# Substitutions in an antibody Fv against a bacterial DUF7710 domain-containing protein

The target was a bacterial DUF7710 domain-containing protein: MNQTDAVWVFHGADARFASAVFRERSQAIAWIERHALSGVLTVYPLDISVYDWALANGHFKPKSQAQSEARFIGAFSSAAQAHLHFENGRAE

The starting Fv, numbered sequentially along each chain, was: VH: QVQLVQSGAEVKKPGSSVKVSCKASGGDAIYLAISWVRQAPGQGLEYLGYIIIYNGSTRYNQKFKGRVTITADKSTSTAYMELSSLRSEDTAVYYCARLPLTPLSESDDDYWGQGTMVTVSS VL: DVVMTQSPLSLPVTLGQPASISCRSSQSLDYDDLGTNLYWFQQRPGQSPRRLIYKASNRDSGVPDRFSGSGSGTDFTLKISRVEAEDVGVYYCMQSRSYPPTFGQGTKLEIK

Co-folded model of the target and the binder:
């Protein structure tokens, strides 16, 4: 079985939800280019939350109790995740 | 800067349990993911799982799920690994360490505890 | 789990001579341009492991420049350009590409 601990997730411009998930970045880029898509392609670790990943890698430290609570954890994102911006199928 | 200090050696009978401690001190140690790794005498290294001391989040090596329990005490900055239903092949030095855990890990500092010998014998 | 295979398992070397240790993985350890998830550790007799090389080719702080790592994909090499007495110990490769991290069997370096 192929094992992967990270995936690439595409979130289209003005979309509420992500529209695709790829194991390989090159496959995601090819799909974005083929359809001339605009949005952000971001890497996510598997089986660890972005919150836990950011804590463990020193990208985030809670500054208040609210930042350790369910609402904050569930909404957490980090600019330290590797990502690519696309406009009309071209990386920026 | 971060130091990992483990509890002392243990001698146990088959069928019992052992709980090893790892106190993390210095810097922002409570935010680290602390991994547990073991080394049987004359053998290589085997990964057990990790915990983030700050919030108790864990991930186990599936091979040990059901026998290994990893916990933490945030107030003392201490991680614990408990191995149950001990067998003679569980005789090993148990280490806590900071290890890169995902392909997204960056250059983390290298930290290892001094090791805890656990001997399982009749 | 990703299988890591080292060779040789025993490596007697004359002081001052080069040494080379091979590590092979059952799947690629590369992850786009984010790096190659291969690490080298040294364990001196009676001590805890110590990381020498991270991301296949980067030396950790305080590691002598006689140590170098190379390779990509599934084939990796640790080289010691001139072996010193303090280099005696067991060397392990480790991957972090796929959970759980897994280690090679180890290569015992001895002075002959």
């Amino acid at each position: 079985m192929n094992q992967t601990d990270a995936v690439w997730v595409f979130h289209g411009a003005d979309a509420r939800f992500a529209s695709a998930v790829f194991r390989e970045r090159s496959q995601a880029i090819a799909w974005i280019e083929r359809h001339a898509l605009s949005g952000v392609l971001t890497v996510y670790p598997l089986d660890i939350s972005v919150y836990d990943w950011a804590l463990a890698n020193g990208h985030f430290k809670p500054k208040s109790q609210a930042q350790s609570e369910a609402r904050f954890i569930g909404a957490f994102s980090s600019a330290a995740q590797a990502h690519l911006h696309f406009e009309n199928g071209r990386a920026e | 800067q971060v130091q990992l200090v483990q509890s002392g050696a243990e001698v146990k009978k088959p069928g019992s349990s052992v709980k090893v401690s790892c106190k993390a001190s210095g810097g922002d140690a409570i935010y680290l993911a602390i991994s547990w790794v073991r080394q049987a005498p004359g053998q290589g290294l085997e990964y057990l799982g990790y915990i983030i001391i700050y919030n108790g989040s864990t991930r186990y090596n599936q091979k040990f799920k059901g026998r290994v329990t990893i916990t933490a005490d945030k107030s003392t900055s201490t991680a614990y690994m408990e191995l149950s239903s001990l067998r003679s092949e569980d005789t090993a030095v148990y280490y806590c360490a900071r290890l890169p855990l995902t392909p997204l890990s960056e250059s983390d500092d290298d930290y290892w505890g001094q090791g805890t010998m656990v001997t399982v014998s009749s | 789990d990703v299988v890591m295979t080292q060779s040789p398992l025993s490596l007697p070397v004359t002081l001052g001579q080069p040494a080379s240790i091979s590590c092979r993985s059952s799947q690629s350890l590369d992850y786009d341009d984010l790096g190659t998830n291969l690490y080298w550790f040294q364990q001196r007799p009676g001590q805890s492991p110590r990381r020498l090389i991270y991301k296949a080719s980067n030396r950790d702080s305080g590691v002598p420049d006689r140590f170098s790592g190379s390779g990509s994909g599934t084939d990796f090499t640790l080289k010691i350009s001139r072996v010193e007495a303090e280099d005696v110990g067991v060397y392990y490769c480790m991957q972090s590409r796929s959970y759980p991290p897994t280690f090679g069997q180890g290569t015992k370096l001895e002075i002959k």

All structures and binding effects described here were predicted by computation, and none was measured in an experiment.

## Step 1: heavy-chain Y54F/light-chain L34I

Heavy-chain Y54F/light-chain L34I left predicted affinity about level with the starting design, which remained the template for further substitutions. Y54 had packed against target P62 and hydrogen-bonded to target S68. Phenylalanine, lacking the hydroxyl, simply packed against both. I34 kept the contact with target A82 and added W8, while light-chain Q27 lost its hydrogen bond to the target Q3 backbone. The changes may have been individually small or may have offset one another.

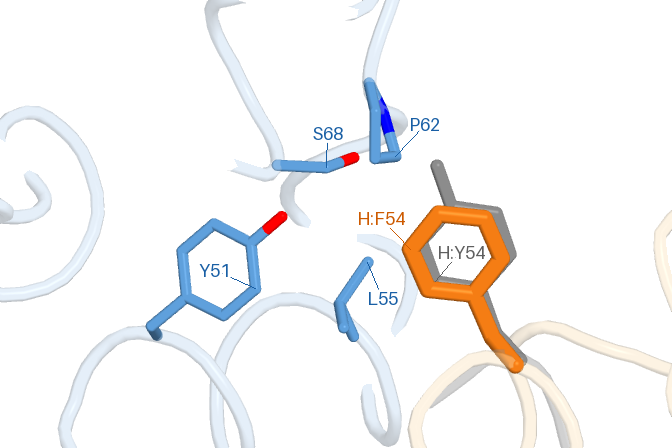
Heavy-chain Y54F, with the old side chain in gray, the new one in orange, and target Y51, L55, P62 and S68 in blue. Dashes in these pictures mark polar contacts in a single prediction; the text follows the consensus of the predictions, so the two can differ.

## Step 2: light-chain D33E

Predicted affinity was lower with light-chain D33E, and the template was kept. D33 had formed a salt bridge with target R25, whereas the variant could not be placed reliably on the target. Because glutamate preserves the charge, its extra length was the likelier difficulty.

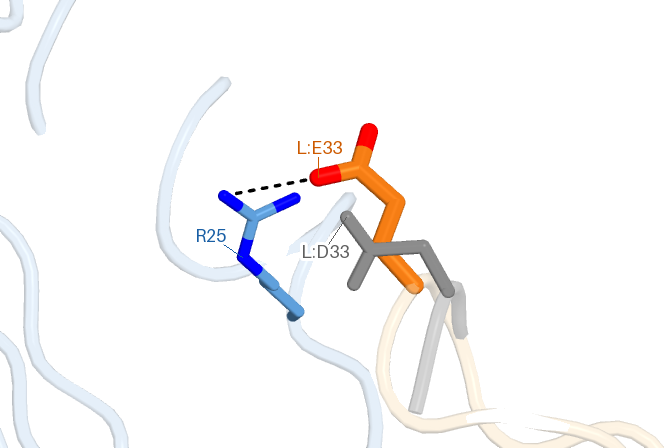
Light-chain D33E beside target R25.

## Step 3: heavy-chain A33E

Heavy-chain A33E was far inferior by the score and was set aside. The alanine had only grazed target A56, and no dependable binding geometry emerged for the variant. A position with little contact may still have little room, and a larger, charged side chain was probably hard to accommodate here.

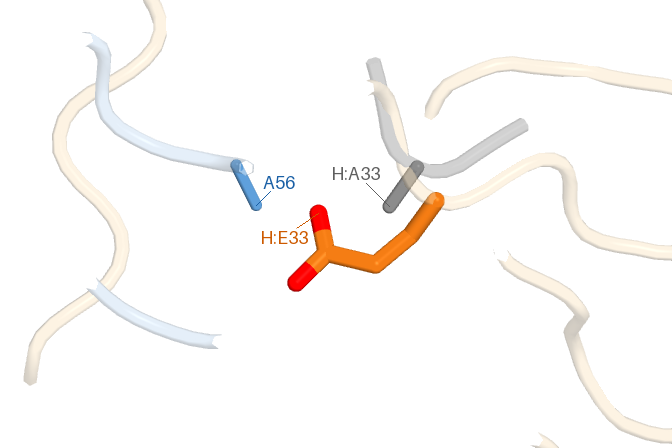
Heavy-chain A33E beside target A56.

## Step 4: light-chain Y99S

Light-chain Y99S made no appreciable difference to predicted affinity and was not adopted. Both residues hydrogen-bonded to target D5 through their backbone, which suggested that the ring was dispensable. Elsewhere, light-chain R97 gained a hydrogen bond to target T4 as light-chain Q27 lost its bond to target Q3.

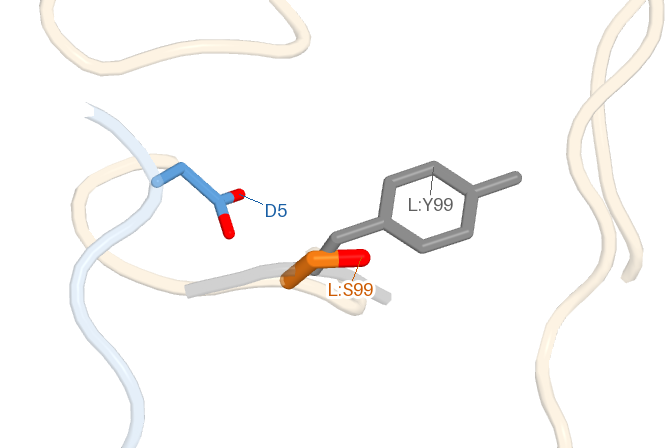
Light-chain Y99S with target D5.

## Step 5: heavy-chain R59E

The charge reversal heavy-chain R59E gave lower predicted affinity, so arginine stayed. R59 had rested against target D47 and formed a salt bridge with it. The variant's placement was uncertain, but an acid facing that aspartate would be expected to turn attraction into repulsion.

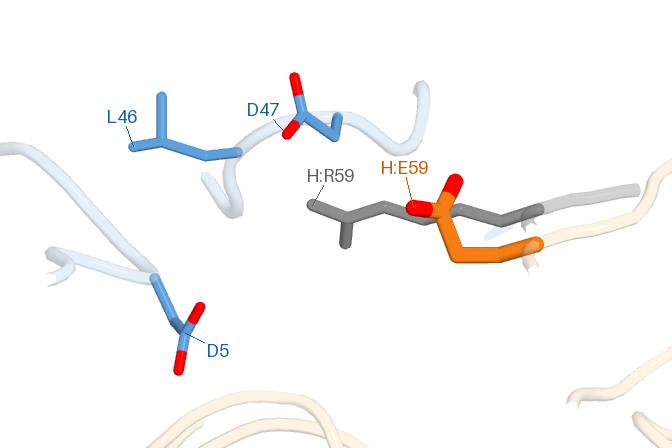
Heavy-chain R59E near target D5, L46 and D47.

## Step 6: heavy-chain P103H

With heavy-chain P103H the design was inferior by the score, and proline was retained. P103, in CDR-H3, had packed against target D5; histidine yielded no trustworthy model of the complex. Proline is compact and restrains the backbone, so either added bulk or a looser loop could have been responsible.

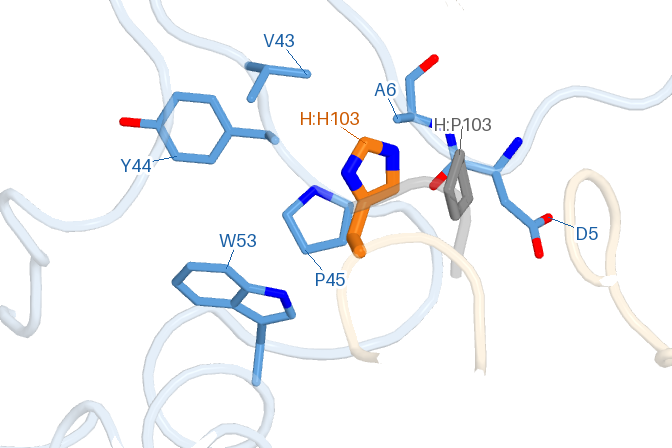
Heavy-chain P103H laid onto the template's pose, with target D5, A6, V43, Y44, P45 and W53.

## Step 7: heavy-chain D108L

Predicted affinity was higher with heavy-chain D108L, and this variant became the template. The CDR-H3 aspartate had scarcely reached target N57, whereas leucine packed against it. A carboxylate is costly to remove from water without a good partner, so leucine plausibly offered more contact at less cost.

The modelled changes extended further. Heavy-chain Y54 met target L55, and light-chain Q27 met target N2. Light-chain D32 exchanged an unfavorable approach to target E24 for a salt bridge with target R25.

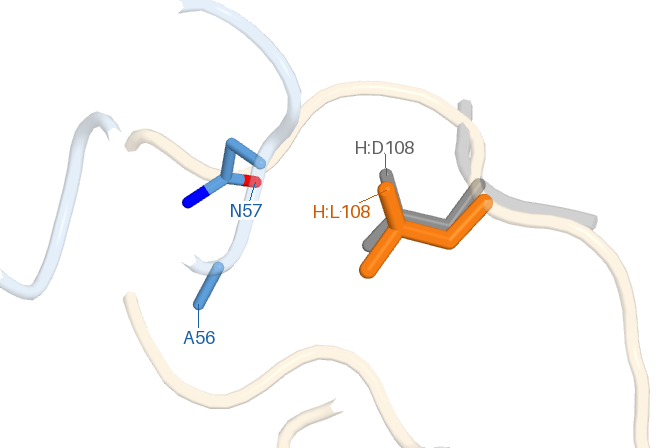
Heavy-chain D108L beside target A56 and N57.

## Step 8: light-chain D33N/Y99S

Light-chain D33N/Y99S was comparable to the template by the score and was not carried forward. N33 gave up the salt bridge and only brushed target R25, while S99 preserved the backbone hydrogen bond to target D5. The charge at position 33 thus appeared inessential when size was conserved, although shifts in nearby packing may have compensated.

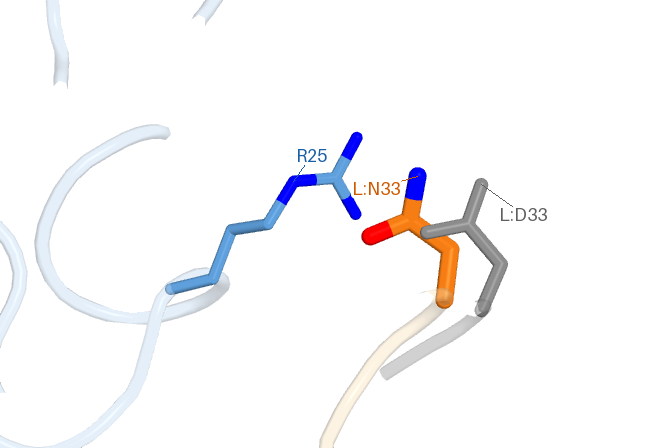
Light-chain D33N with target R25.

## Step 9: light-chain D33S/S98E

Light-chain D33S/S98E had lower predicted affinity, leaving the template in place. S33 made a hydrogen bond to target R25 instead of a salt bridge. E98 still packed against target Q3 and now bonded to its backbone, while light-chain Q27 lost its own bond there. Light-chain D32 also lost its salt bridge to target R25 and approached target E24. Leaving R25 without an ionic partner may have mattered, but neither substitution was tested alone.

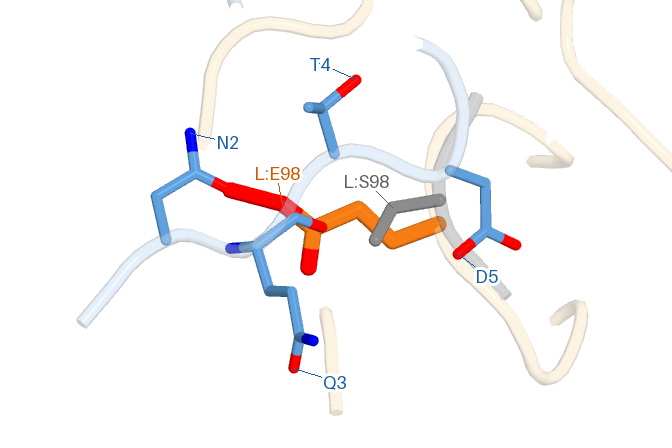
Light-chain S98E alongside target N2, Q3, T4 and D5.

## Step 10: light-chain D32R

Light-chain D32R resulted in much lower predicted affinity and was discarded. D32, in CDR-L1, had hydrogen-bonded to target W8 and formed a salt bridge with target R25. The variant had no well-defined pose. Arginine would presumably repel R25, and its side chain cannot accept a hydrogen bond as aspartate does.

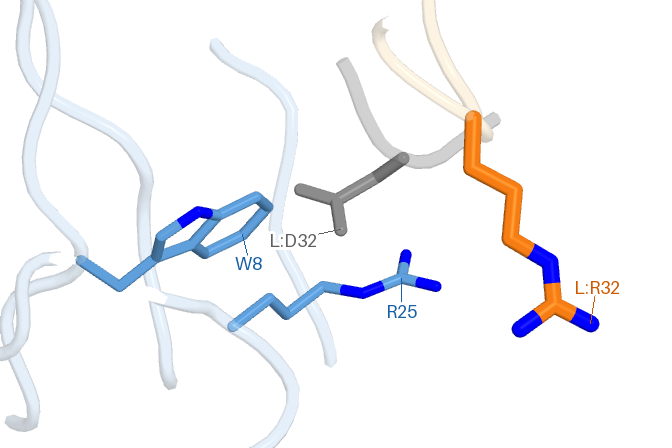
Light-chain D32R near target W8 and R25.

## Step 11: heavy-chain Y31F

Predicted affinity was essentially unchanged by heavy-chain Y31F, and tyrosine stayed. Phenylalanine maintained the packing against target K61 and P62, although both it and heavy-chain Y54 lost touch with target L55. The hydroxyl seemed to contribute little at this CDR-H1 position.

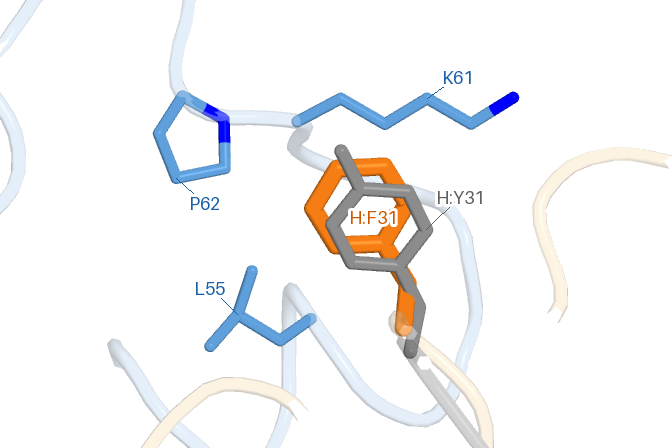
Heavy-chain Y31F with target L55, K61 and P62.

## Step 12: heavy-chain R59P/R98H

By the score, heavy-chain R59P/R98H was far inferior, and neither substitution was kept. In the template, R59 formed salt bridges with target D5 and D47, while R98 made only marginal contact with target A56. The variant complex could not be modelled with confidence. Loss of the ion pairs was a plausible cause, but strain from proline or an effect of H98 could not be excluded.

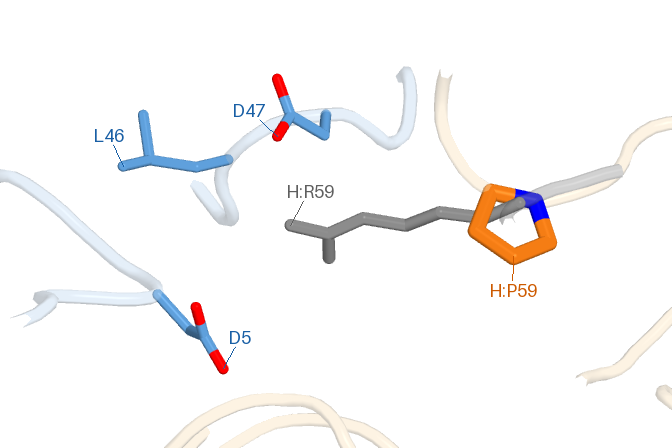
Heavy-chain R59P near target D5, L46 and D47.

## Step 13: heavy-chain N55T

Heavy-chain N55T was superior by the score and joined D108L in the template. The CDR-H2 asparagine had hydrogen-bonded to target D52. Threonine did likewise and also packed against target Y51 and D52. Its hydroxyl and methyl groups apparently suited a spot where an acid lay beside an aromatic ring. The gain came despite the loss of light-chain Y99's backbone bond to target D5.

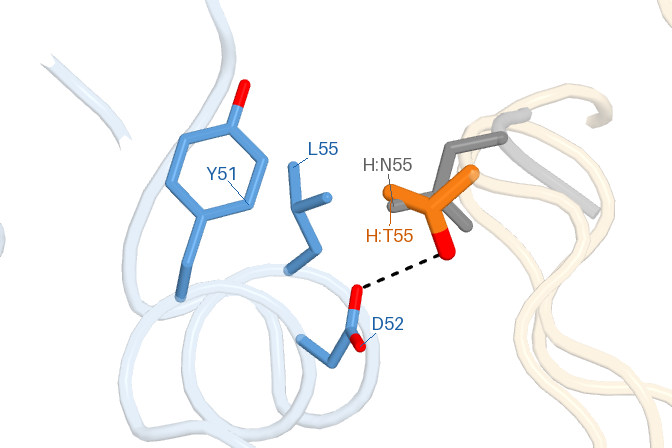
Heavy-chain N55T beside target Y51, D52 and L55.

## Step 14: heavy-chain Y54T/light-chain S98Q

Heavy-chain Y54T/light-chain S98Q gave lower predicted affinity and was not adopted. Y54 had packed against target P62 and S68 and hydrogen-bonded to the latter; the shorter threonine merely skimmed target L55. Q98 bonded to the target Q3 backbone while light-chain Q27 lost its hold on that residue, echoing step 9. The missing ring, competition for Q3, or both could have accounted for the decline.

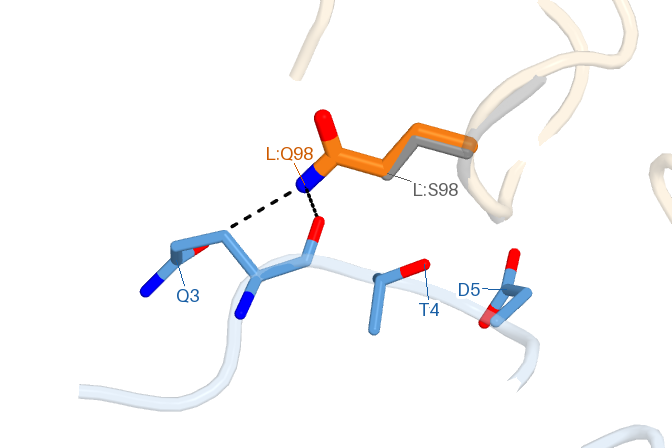
Light-chain S98Q alongside target Q3, T4 and D5.

## Step 15: heavy-chain L104Y

Predicted affinity was much lower with heavy-chain L104Y, so leucine remained. L104 had nestled among target A6, V43, P45 and W53. Tyrosine lost P45, and its heavy-chain neighbors T102, P103 and E106 lost their packing against target P45, D5 and H59, respectively. The long, polar-tipped ring probably fitted this hydrophobic patch poorly and displaced the surrounding loop.

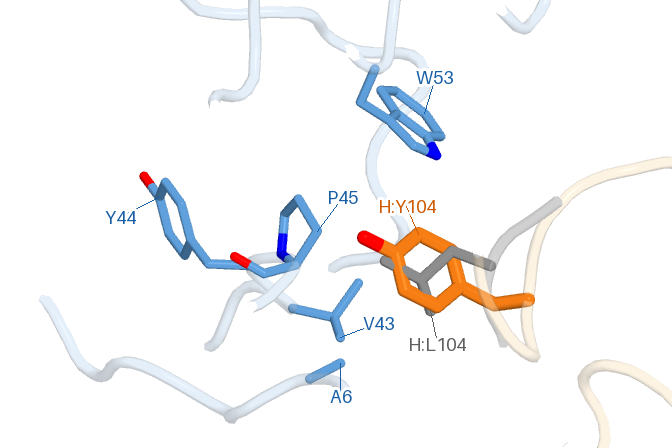
Heavy-chain L104Y among target A6, V43, Y44, P45 and W53.

## Step 16: light-chain Y31F/P101Y

Light-chain Y31F/P101Y had higher predicted affinity, and both substitutions entered the template. F31 kept the contacts with target A6 and V43 and packed against target W8, to which tyrosine had hydrogen-bonded. In CDR-L3, P101 had made no consistent contact, whereas Y101 reached target D5 with a hydrogen bond.

Heavy-chain T102 also gained contact with target W53, although light-chain D32 lost its salt bridge to target R25. Better nonpolar packing and the new hydrogen bond were both plausible contributors, but their effects were not separated.

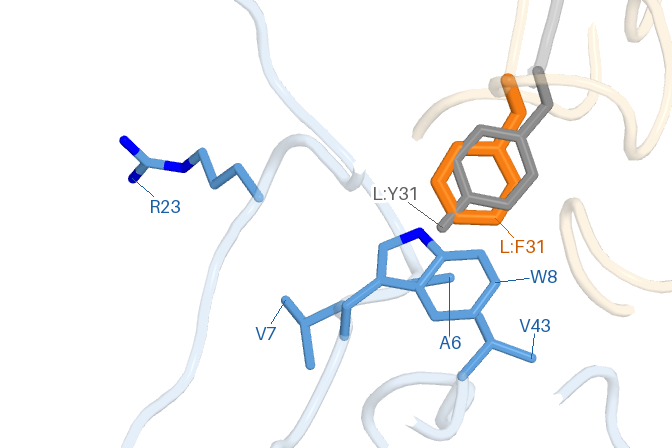
Light-chain Y31F with target A6, V7, W8, R23 and V43.

## Step 17: heavy-chain T55Y

Heavy-chain T55Y proved far inferior by the score, and threonine was retained. Tyrosine packed against target Y51, L55 and I73 but forfeited the hydrogen bond to target D52 that both asparagine and threonine had made. Neighboring heavy-chain Y54 also lost contact with target P62. A compact partner for D52 seemed more valuable than extra nonpolar surface.

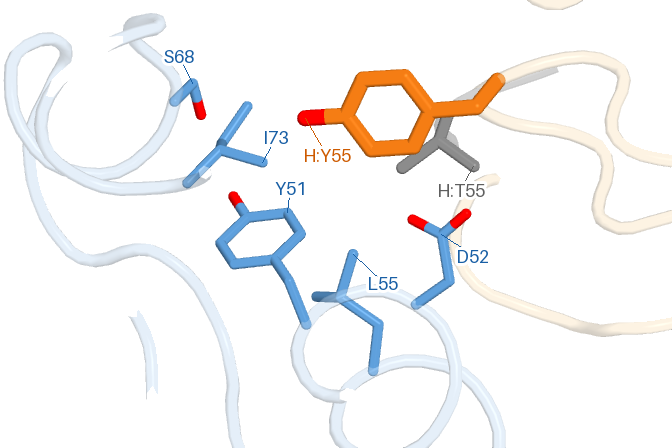
Heavy-chain T55Y near target Y51, D52, L55, S68 and I73.

## Step 18: light-chain Y99H

Light-chain Y99H left predicted affinity about the same, and the template stood. Either ring made only glancing contact with target D5, consistent with the earlier tolerance of serine. Light-chain D32 regained its salt bridge to target R25, but this and several packing shifts brought no evident net benefit.

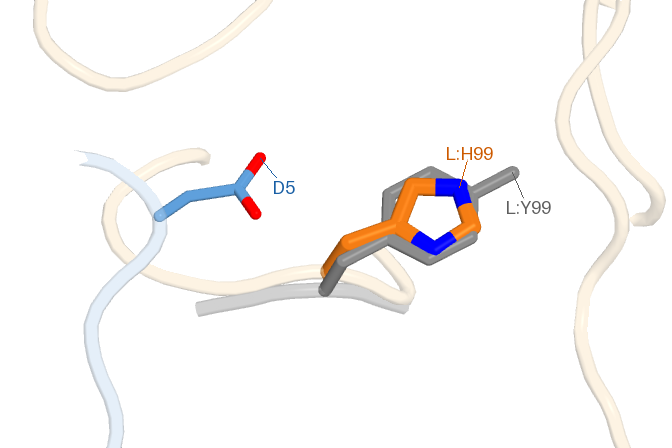
Light-chain Y99H beside target D5.

## Heavy-chain N55T/D108L with light-chain Y31F/P101Y

The best design combined the substitutions of steps 7, 13 and 16. Its predicted affinity was much higher than that of the starting Fv, and its interface was modelled with confidence.

Its sequence was: VH: QVQLVQSGAEVKKPGSSVKVSCKASGGDAIYLAISWVRQAPGQGLEYLGYIIIYTGSTRYNQKFKGRVTITADKSTSTAYMELSSLRSEDTAVYYCARLPLTPLSESLDDYWGQGTMVTVSS VL: DVVMTQSPLSLPVTLGQPASISCRSSQSLDFDDLGTNLYWFQQRPGQSPRRLIYKASNRDSGVPDRFSGSGSGTDFTLKISRVEAEDVGVYYCMQSRSYPYTFGQGTKLEIK

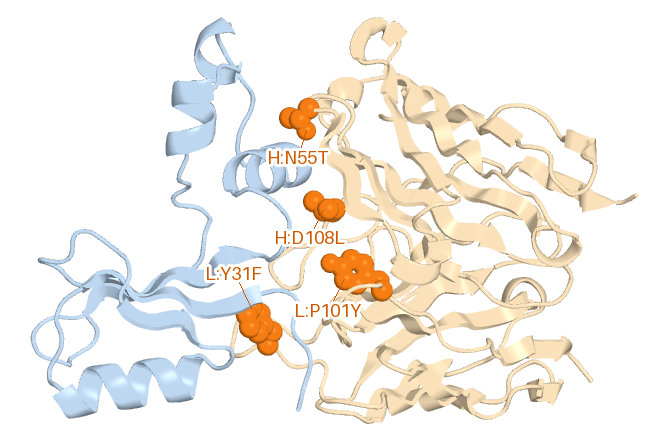
The whole final complex, with the target in pale blue, the Fv in pale orange, and side chains differing from the start as orange spheres.

## What the predictions favored

At the target's hydrophobic patch around V43, P45 and W53, the predictions favored leucine at heavy-chain 104, preceded by proline. They preferred leucine to aspartate at heavy-chain 108, against target N57. Aromatic rings served at heavy-chain 31 and 54, near target P62, and at light-chain 31, against target A6, W8 and V43. Their hydroxyls appeared optional.

The target's acids were best met by heavy-chain R59 for D5 and D47, and by a small hydrogen-bonding residue, preferably threonine, at heavy-chain 55 for D52. Light-chain Y101, favored together with F31, gave D5 another partner. Near target W8 and R25, the predictions favored aspartate at light-chain 32 and aspartate or similarly sized asparagine at 33. Light-chain 99 was permissive.

The changes to avoid were charge reversal at heavy-chain 59 or light-chain 32, glutamate at position 33 of either chain, and bulky aromatic rings at heavy-chain 55, 103 or 104. Longer side chains at light-chain 98 were also suspect, although they were examined only alongside other substitutions.